# Designing a nanobody against a MalT-like TPR domain

The target is a MalT-like TPR region domain-containing protein from Pseudomonadaceae.

Target sequence: MPDTREKTRPLALARQQIARLNPCHEDNYYLANGLLAWSGAVEDSNRILQAALECRFWDEVPLFLHAINLVIFQHDRLGAAHRLEAAARRVQDNASALHKMAIVLRSESIGDTRLALDYLIGQRDSAREAGLRNMLEKRITRLHGLQTLRDAQSRYESRHGPLQRLQQLVEHGLLERLPHDPLHLGYQLSDDRIVLNTLELPPMEQRP

Starting nanobody, numbered sequentially along the chain: EVQLVESGGGLVQAGGSLRLSCVASGITSGLNAVAWYRQPPGNERDWVATIVGIETKYADSVKGRFTVSRDNAKNTLYLQMNSLEPEDTATYYCWDWLLQIWGQGTLVTVSS

Here is the predicted structure of the unmutated complex.
Amino acid sequence: MPDTREKTRPLALARQQIARLNPCHEDNYYLANGLLAWSGAVEDSNRILQAALECRFWDEVPLFLHAINLVIFQHDRLGAAHRLEAAARRVQDNASALHKMAIVLRSESIGDTRLALDYLIGQRDSAREAGLRNMLEKRITRLHGLQTLRDAQSRYESRHGPLQRLQQLVEHGLLERLPHDPLHLGYQLSDDRIVLNTLELPPMEQRP
Amino acid sequence: EVQLVESGGGLVQAGGSLRLSCVASGITSGLNAVAWYRQPPGNERDWVATIVGIETKYADSVKGRFTVSRDNAKNTLYLQMNSLEPEDTATYYCWDWLLQIWGQGTLVTVSS
């Protein structure tokens, strides 16, 4: 069977033409994003979303969809955080959620776990709302768990060679038990590095 | 305060079907990034399926048997589960990516 790109190509071209003629169209950017970004044409989709967000200056949705594309397809969490912050300035009802998620994405864009912890701790210490503080506490706890696992991984590998499974850290006595993840997603070994599990999104190939 | 509420779980025989619901408040139709997870007894939560906008993705273990759908008028996400197997026994949760919250879960037990 031809792939889905061949079957959706005429519709995708139509959506691009509609965006050129009317970037303010209320439905086109949403549908175009589904057809373009999710079939490998992320840059074309982001162009449509950019035109939509500029024309539809009240609308947070093109910014939200752009943030999703940045996370899933382009691995740009900091750029996504900026889009969500901009989206939050356009609305009242979802503004708090958009701000909170931007904090999460900013923390995840920080490669050094110590710096990410410093960032989250600073955000927690300045937070006025209990809900935000509780969310940040869980994320701080997850990162402490990650540090514990990575420290144990280093000790394990100095004696036993490359770690193959997280449970080996317990089996060889490096840890009494694997750290608890208060988000219940856990940890995994990816490309010989222990990482946090996140929301499972459509698979994208990682490019080092 | 926004909450996610799952329902529709229960006891079903192997080969049977069940439809789960996840109802949310405060989520606009344009901000849709939600996933189903399941937690077998004594284990971490495993990803089952995701919906983002109009796009859906499934874990290999459930492809062809499970279908995610959404009713925007009711602000409800569904998980249709067909050809159920004992390995599908778990508490099923919905997770909202934007809100960073879980529902309370609904137990599915598949008997032989």

All structures and binding effects here are computed predictions, not measurements.

## Round 1

Problem: With G26Y and L98Q, is predicted binding tighter, looser or the same?

Solution: About the same, so the starting design remains the reference. In CDR3, L98 lies against the target's F64, A97, L98 and M101. Glutamine leaves this hydrophobic patch and, in a different pose, hydrogen-bonds to the target's Y30, N33 and W38, perhaps compensating for the loss. Position 26 in CDR1 makes no lasting contact either way.

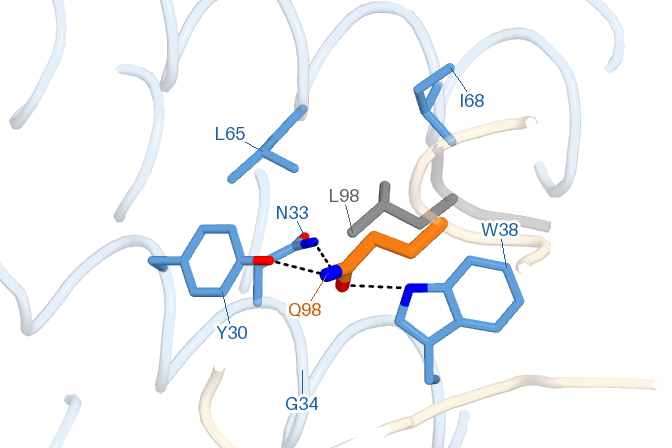
L98Q near target Y30, N33 and W38, with the old binder laid onto the new pose: old side chain gray, new one orange, target residues blue. These views use one predicted model apiece and draw its polar contacts as dashes; a bond that most other predictions lack is treated as absent in the text.

## Round 2

Problem: Would T28V and G30E be a step backward?

Solution: Yes, predicted binding worsens, and both are dropped. In CDR1, V28 sits more snugly against the target's N94 than threonine does, while position 30 stays unengaged. The binder's L98 loses the target's A97, but the contacts do not clearly explain the decline.

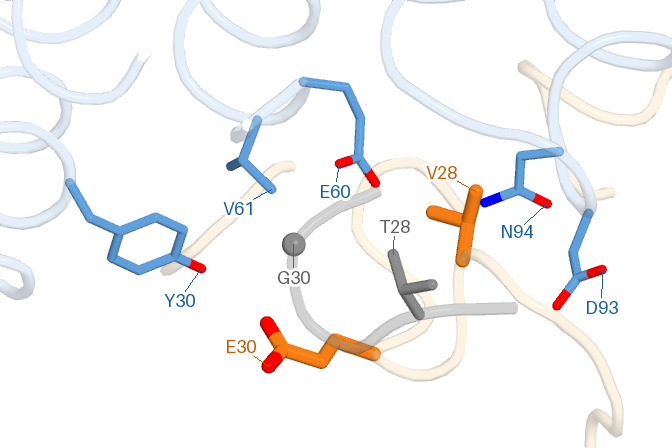
T28V and G30E with target E60, D93 and N94.

## Round 3

Problem: Is the binder improved by G53L and W97L?

Solution: It appears so: predicted binding strengthens, and this becomes the reference. In CDR2, G53 only grazes the target's Y30, whereas leucine reaches L65. In CDR3, W97 covers the target's F64, I68, M101 and L105, but the smaller leucine turns to L201. The pose shifts, and the binder's L98 gains the target's I68. Leucines may fit these hydrophobic surfaces better, though neither substitution can claim the credit alone.

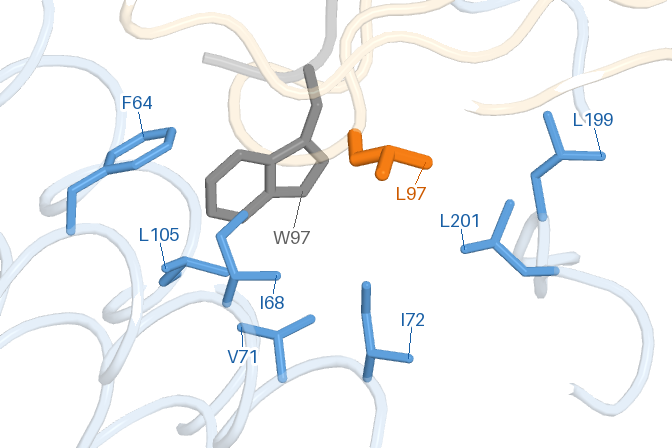
W97L among target F64, I68, L105 and L201.

## Round 4

Problem: Give a verdict on L31F and T50K: tighter, looser or the same?

Solution: Much looser in the prediction, so neither is kept. In CDR1, L31 rests on the target's E60, F64 and L98, and phenylalanine holds none of them. In CDR2, lysine turns T50's light touch on the target's L201 into fuller contact, but brings a charge to a nonpolar surface. Either change could be responsible.

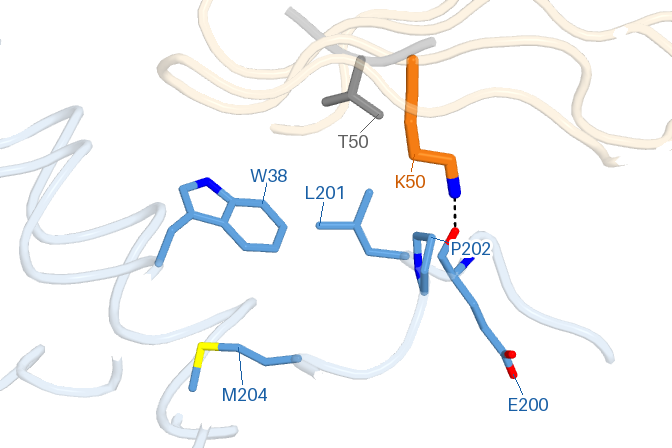
T50K near target W38, L201 and M204.

## Round 5

Problem: Would S29V and T50V set the binder back?

Solution: No, they are a predicted step forward and enter the reference. In CDR1, S29 merely brushes the target's N94, while valine meets E60 and F64 in a shifted pose. V50 settles against the target's L201. Both substitutions replace a small hydroxyl-bearing side chain with a nonpolar one, which plausibly suits those partners.

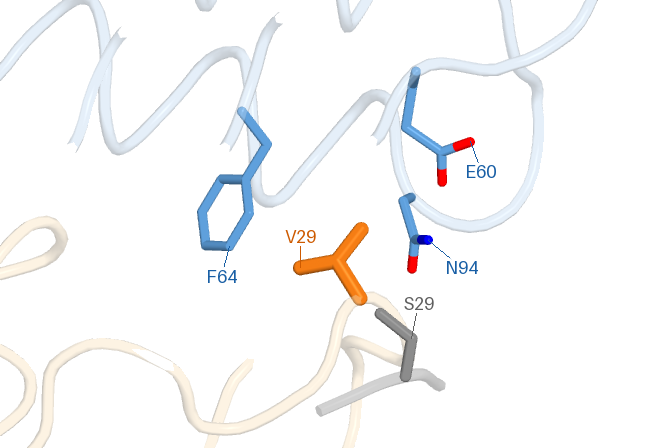
S29V with target E60, F64 and N94, the old binder laid onto the new pose.

## Round 6

Problem: Does T28W improve the binder?

Solution: It appears not; predicted binding hardly changes, and the reference stands. T28 now hydrogen-bonds to the target's N94 through backbone and side chain, whereas tryptophan only skims it. As the pose shifts, the binder's L31 gains the target's E60 and F64, which may offset the loss.

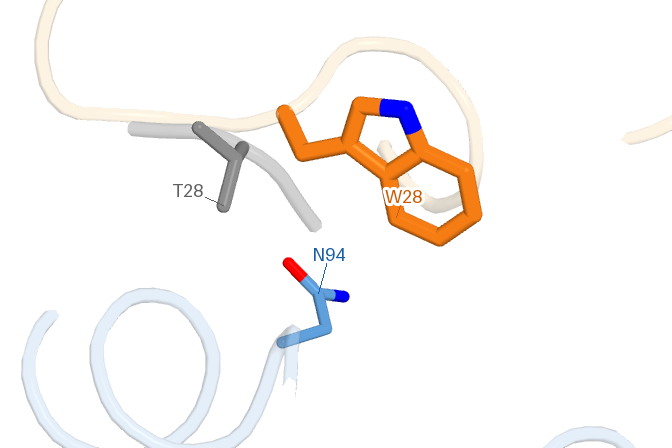
T28W beside target N94, the old binder laid onto the new pose.

## Round 7

Problem: Do K57V and Q100L make binding tighter, looser or the same?

Solution: Looser, by prediction, and both are discarded. In CDR2, valine keeps K57's contact with the target's W38 but loses its salt bridge to E205. In CDR3, leucine gives up Q100's hydrogen bond to the target's E108, while adding contact with L105 and a backbone hydrogen bond to R139. These glutamates probably prefer polar partners, though the two losses cannot be weighed separately.

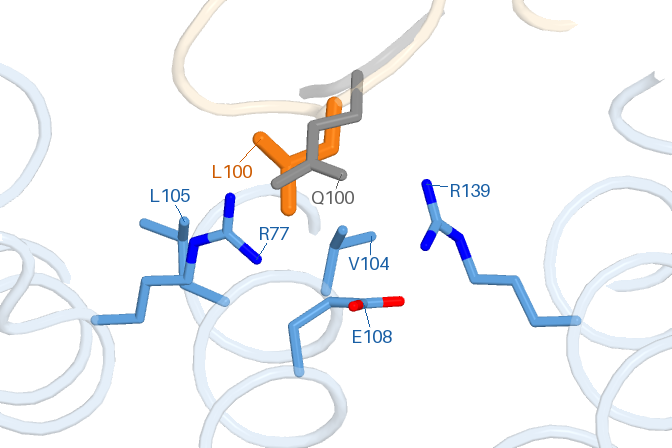
Q100L with target V104, L105, E108 and R139.

## Round 8

Problem: Would N32S and V50G be a step backward?

Solution: No, the prediction is more like standing still, and the reference is unchanged. In CDR1, N32 hydrogen-bonds to the target's Y30 and leans on F64, while serine only grazes F64. Glycine at 50 gives up the target's L201. The pose shifts and the binder's L31 gains the target's E60, F64 and N94, possibly making up the difference.

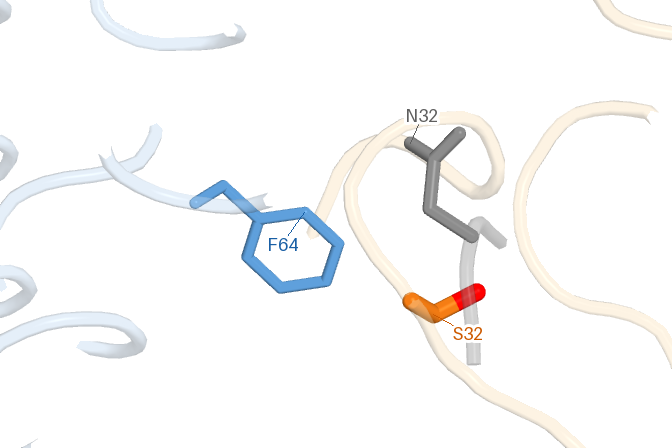
N32S near target F64, the old binder laid onto the new pose.

## Round 9

Problem: Is the binder improved by N32L?

Solution: It appears so: modelled binding is tighter, and N32L joins the reference. Leucine gives up the hydrogen bond to the target's Y30 and only lightly touches F64 and M101. The binder's L31 gains the target's E60, F64 and N94, but it does so in round 8 too, without a net benefit. Leucine may suit the nonpolar surroundings or help shape CDR1; the contacts alone do not explain the gain.

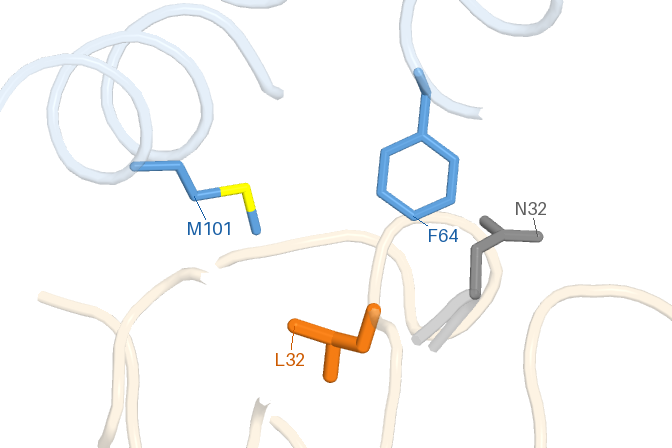
N32L near target F64 and M101, the old binder laid onto the new pose.

## Round 10

Problem: What is the verdict on I27F: tighter, looser or the same?

Solution: Looser in the model, so I27 stays. This CDR1 isoleucine touches the target's A97, and phenylalanine reaches M101 as well. However, the binder's V2 loses the target's A97, and its L31 loses E60 and F64. The ring seems to gain its contact at its neighbours' expense.

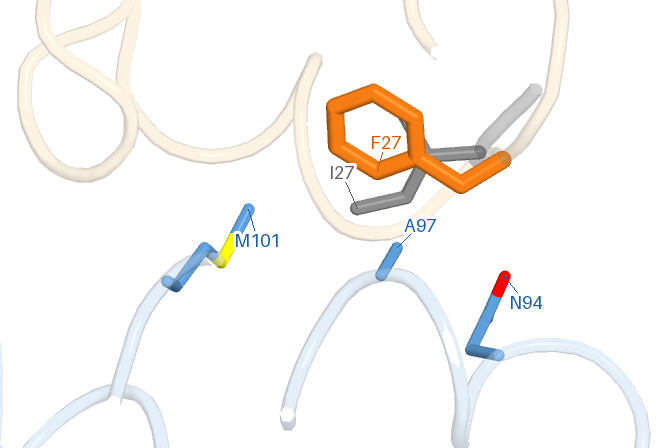
I27F with target N94, A97 and M101.

## Round 11

Problem: Would L32N and A33V set the binder back?

Solution: Yes, predicted binding worsens sharply, and neither is kept. Position 32 still brushes the target's F64 and M101, position 33 in CDR1 still meets I68, and the binder's L98 loses the target's L84. Such modest changes hardly explain the drop. Undoing round 9 probably costs something, and valine may be too bulky where alanine fits.

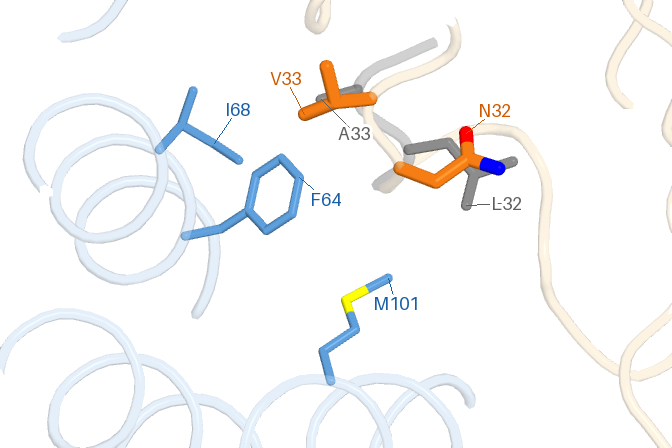
L32N and A33V with target F64, I68 and M101.

## Round 12

Problem: Does A33K improve the binder?

Solution: It appears not; predicted binding is far weaker, so A33 stays. Lysine keeps alanine's contact with the target's I68 and adds F64, but these hydrophobic residues offer its charge no partner. The binder's framework residues R45 and W47 also lose the target's L199 and L201, respectively. Together with round 11, this suggests that position 33 suits a small, uncharged side chain.

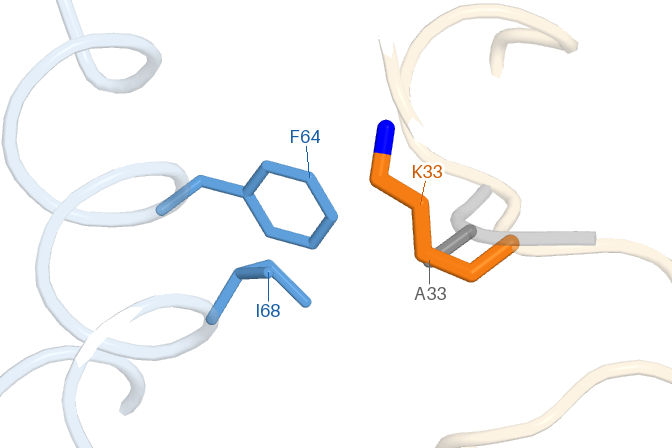
A33K against target F64 and I68.

## Round 13

Problem: Give a verdict on L32F and L97F: tighter, looser or the same?

Solution: Far looser, as computed, and both leucines stay. L97 spans the target's I72 and L201, while phenylalanine holds only I72. The binder's V50 also loses L201. F32 brushes the target's F64 but no longer M101. The rings may fit less well than leucines, though the blame cannot be assigned to either one.

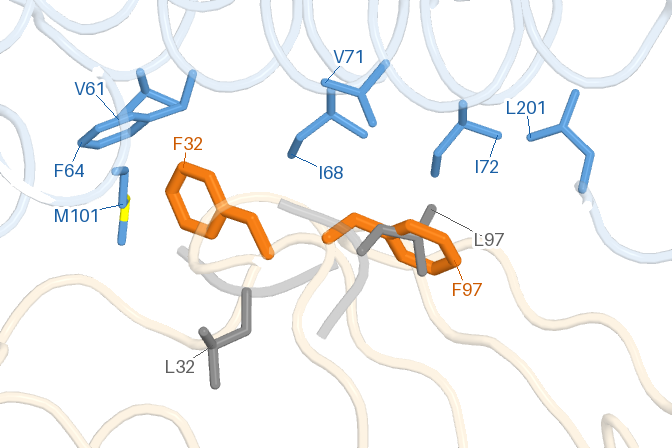
L32F and L97F with target F64, I72, M101 and L201.

## Round 14

Problem: Would L53G and E55F be a step backward?

Solution: No, predicted binding stays about level, and the reference holds. Glycine trades L53's contacts with the target's Y30 and L65 for a backbone hydrogen bond to Y30. Also in CDR2, F55 keeps glutamate's contact with the target's W38 but loses G34. This hints that W97L matters more than G53L in round 3, although E55F could be masking a loss.

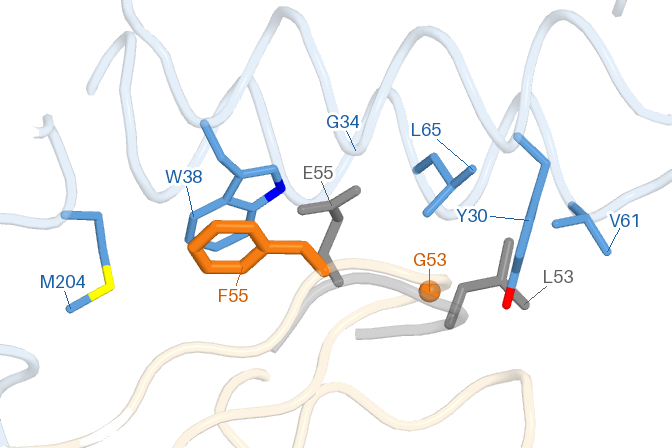
L53G and E55F with target Y30, G34, W38 and L65.

## Round 15

Problem: Is the binder improved by G30I?

Solution: It appears not; the prediction barely moves, and G30 stays. Glycine and isoleucine both only skim the target's F64. Nearby, the binder's L31 gains the target's L98, while T28 loses a hydrogen bond to N94. Position 30 seems too peripheral for added hydrophobic bulk to help.

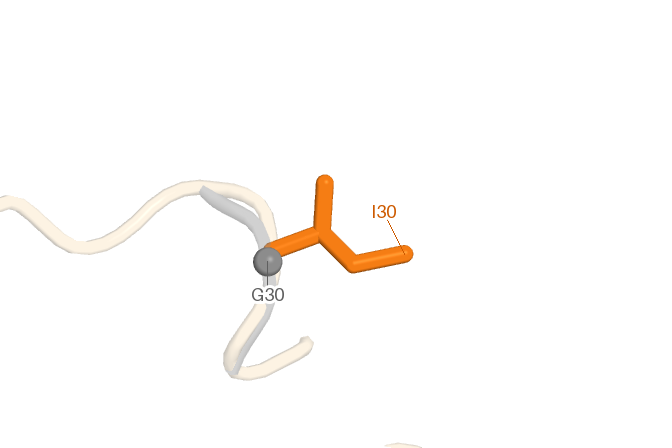
G30I, with no target residue close enough to be drawn.

## Round 16

Problem: With L31P, is binding tighter, looser or the same?

Solution: Predicted binding is looser, and L31 stays. Leucine rests on the target's E60, F64 and N94, while proline makes no lasting contact. The binder's T28 also loses its backbone hydrogen bond to the target's N94. Proline probably lacks the reach and may distort CDR1. Phenylalanine also disengages here in round 4, suggesting that shape matters as well as hydrophobicity.

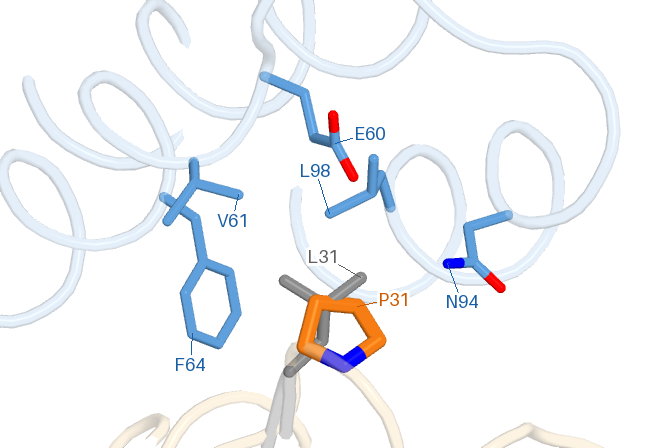
L31P with target E60, F64 and N94.

## What this target wants

The best design is the reference from round 9, carrying S29V, N32L, T50V, G53L and W97L. It is predicted to bind far better than the starting nanobody, with a confidently modelled interface.

Final sequence: EVQLVESGGGLVQAGGSLRLSCVASGITVGLLAVAWYRQPPGNERDWVAVIVLIETKYADSVKGRFTVSRDNAKNTLYLQMNSLEPEDTATYYCWDLLLQIWGQGTLVTVSS

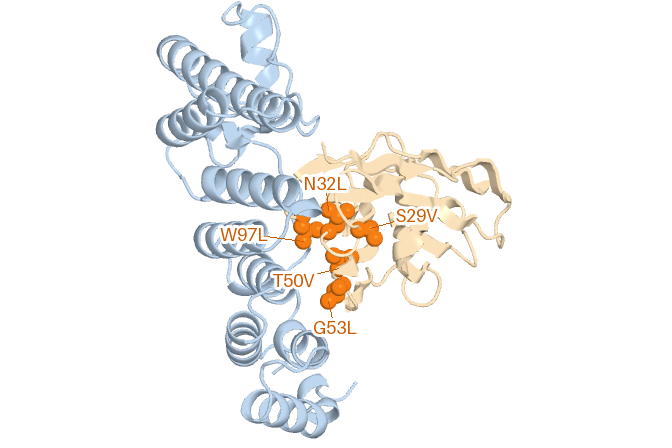
The whole final complex, target pale blue and binder pale orange, with side chains that differ from the start as orange spheres.

The predictions favor aliphatic side chains against the target's hydrophobic helices. The binder's L98 covers the target's F64, I68, V71, L84, M101 and L105, while its L97 links I72 to the loop residue L201. In CDR1, they favor isoleucine at 27, leucine at 31 and 32, and a small alanine at 33 against the target's I68.

Around this core, the binder's V52, L53, I54 and E55 cover the surface formed by the target's Y30, G34, W38, L65 and I68. The binder's Y37, R45, W47, V50, W95 and W102 hold the target's loop around L199 and L201. Apart from V50, that group is never varied, so its preferences are unknown. The predictions also favor keeping the polar pair K57 and Q100, the latter hydrogen-bonded to the target's E108.

They disfavor lysine at binder position 33, proline at 31 and phenylalanine at 27. Less certainly, because these come from paired substitutions, they argue against phenylalanine at 31, 32 or 97, valine at 33 and lysine at 50. Extra bulk at 28 or 30 brings no predicted benefit. Overall, the predictions favor nonpolar side chains that fit without displacing their neighbours.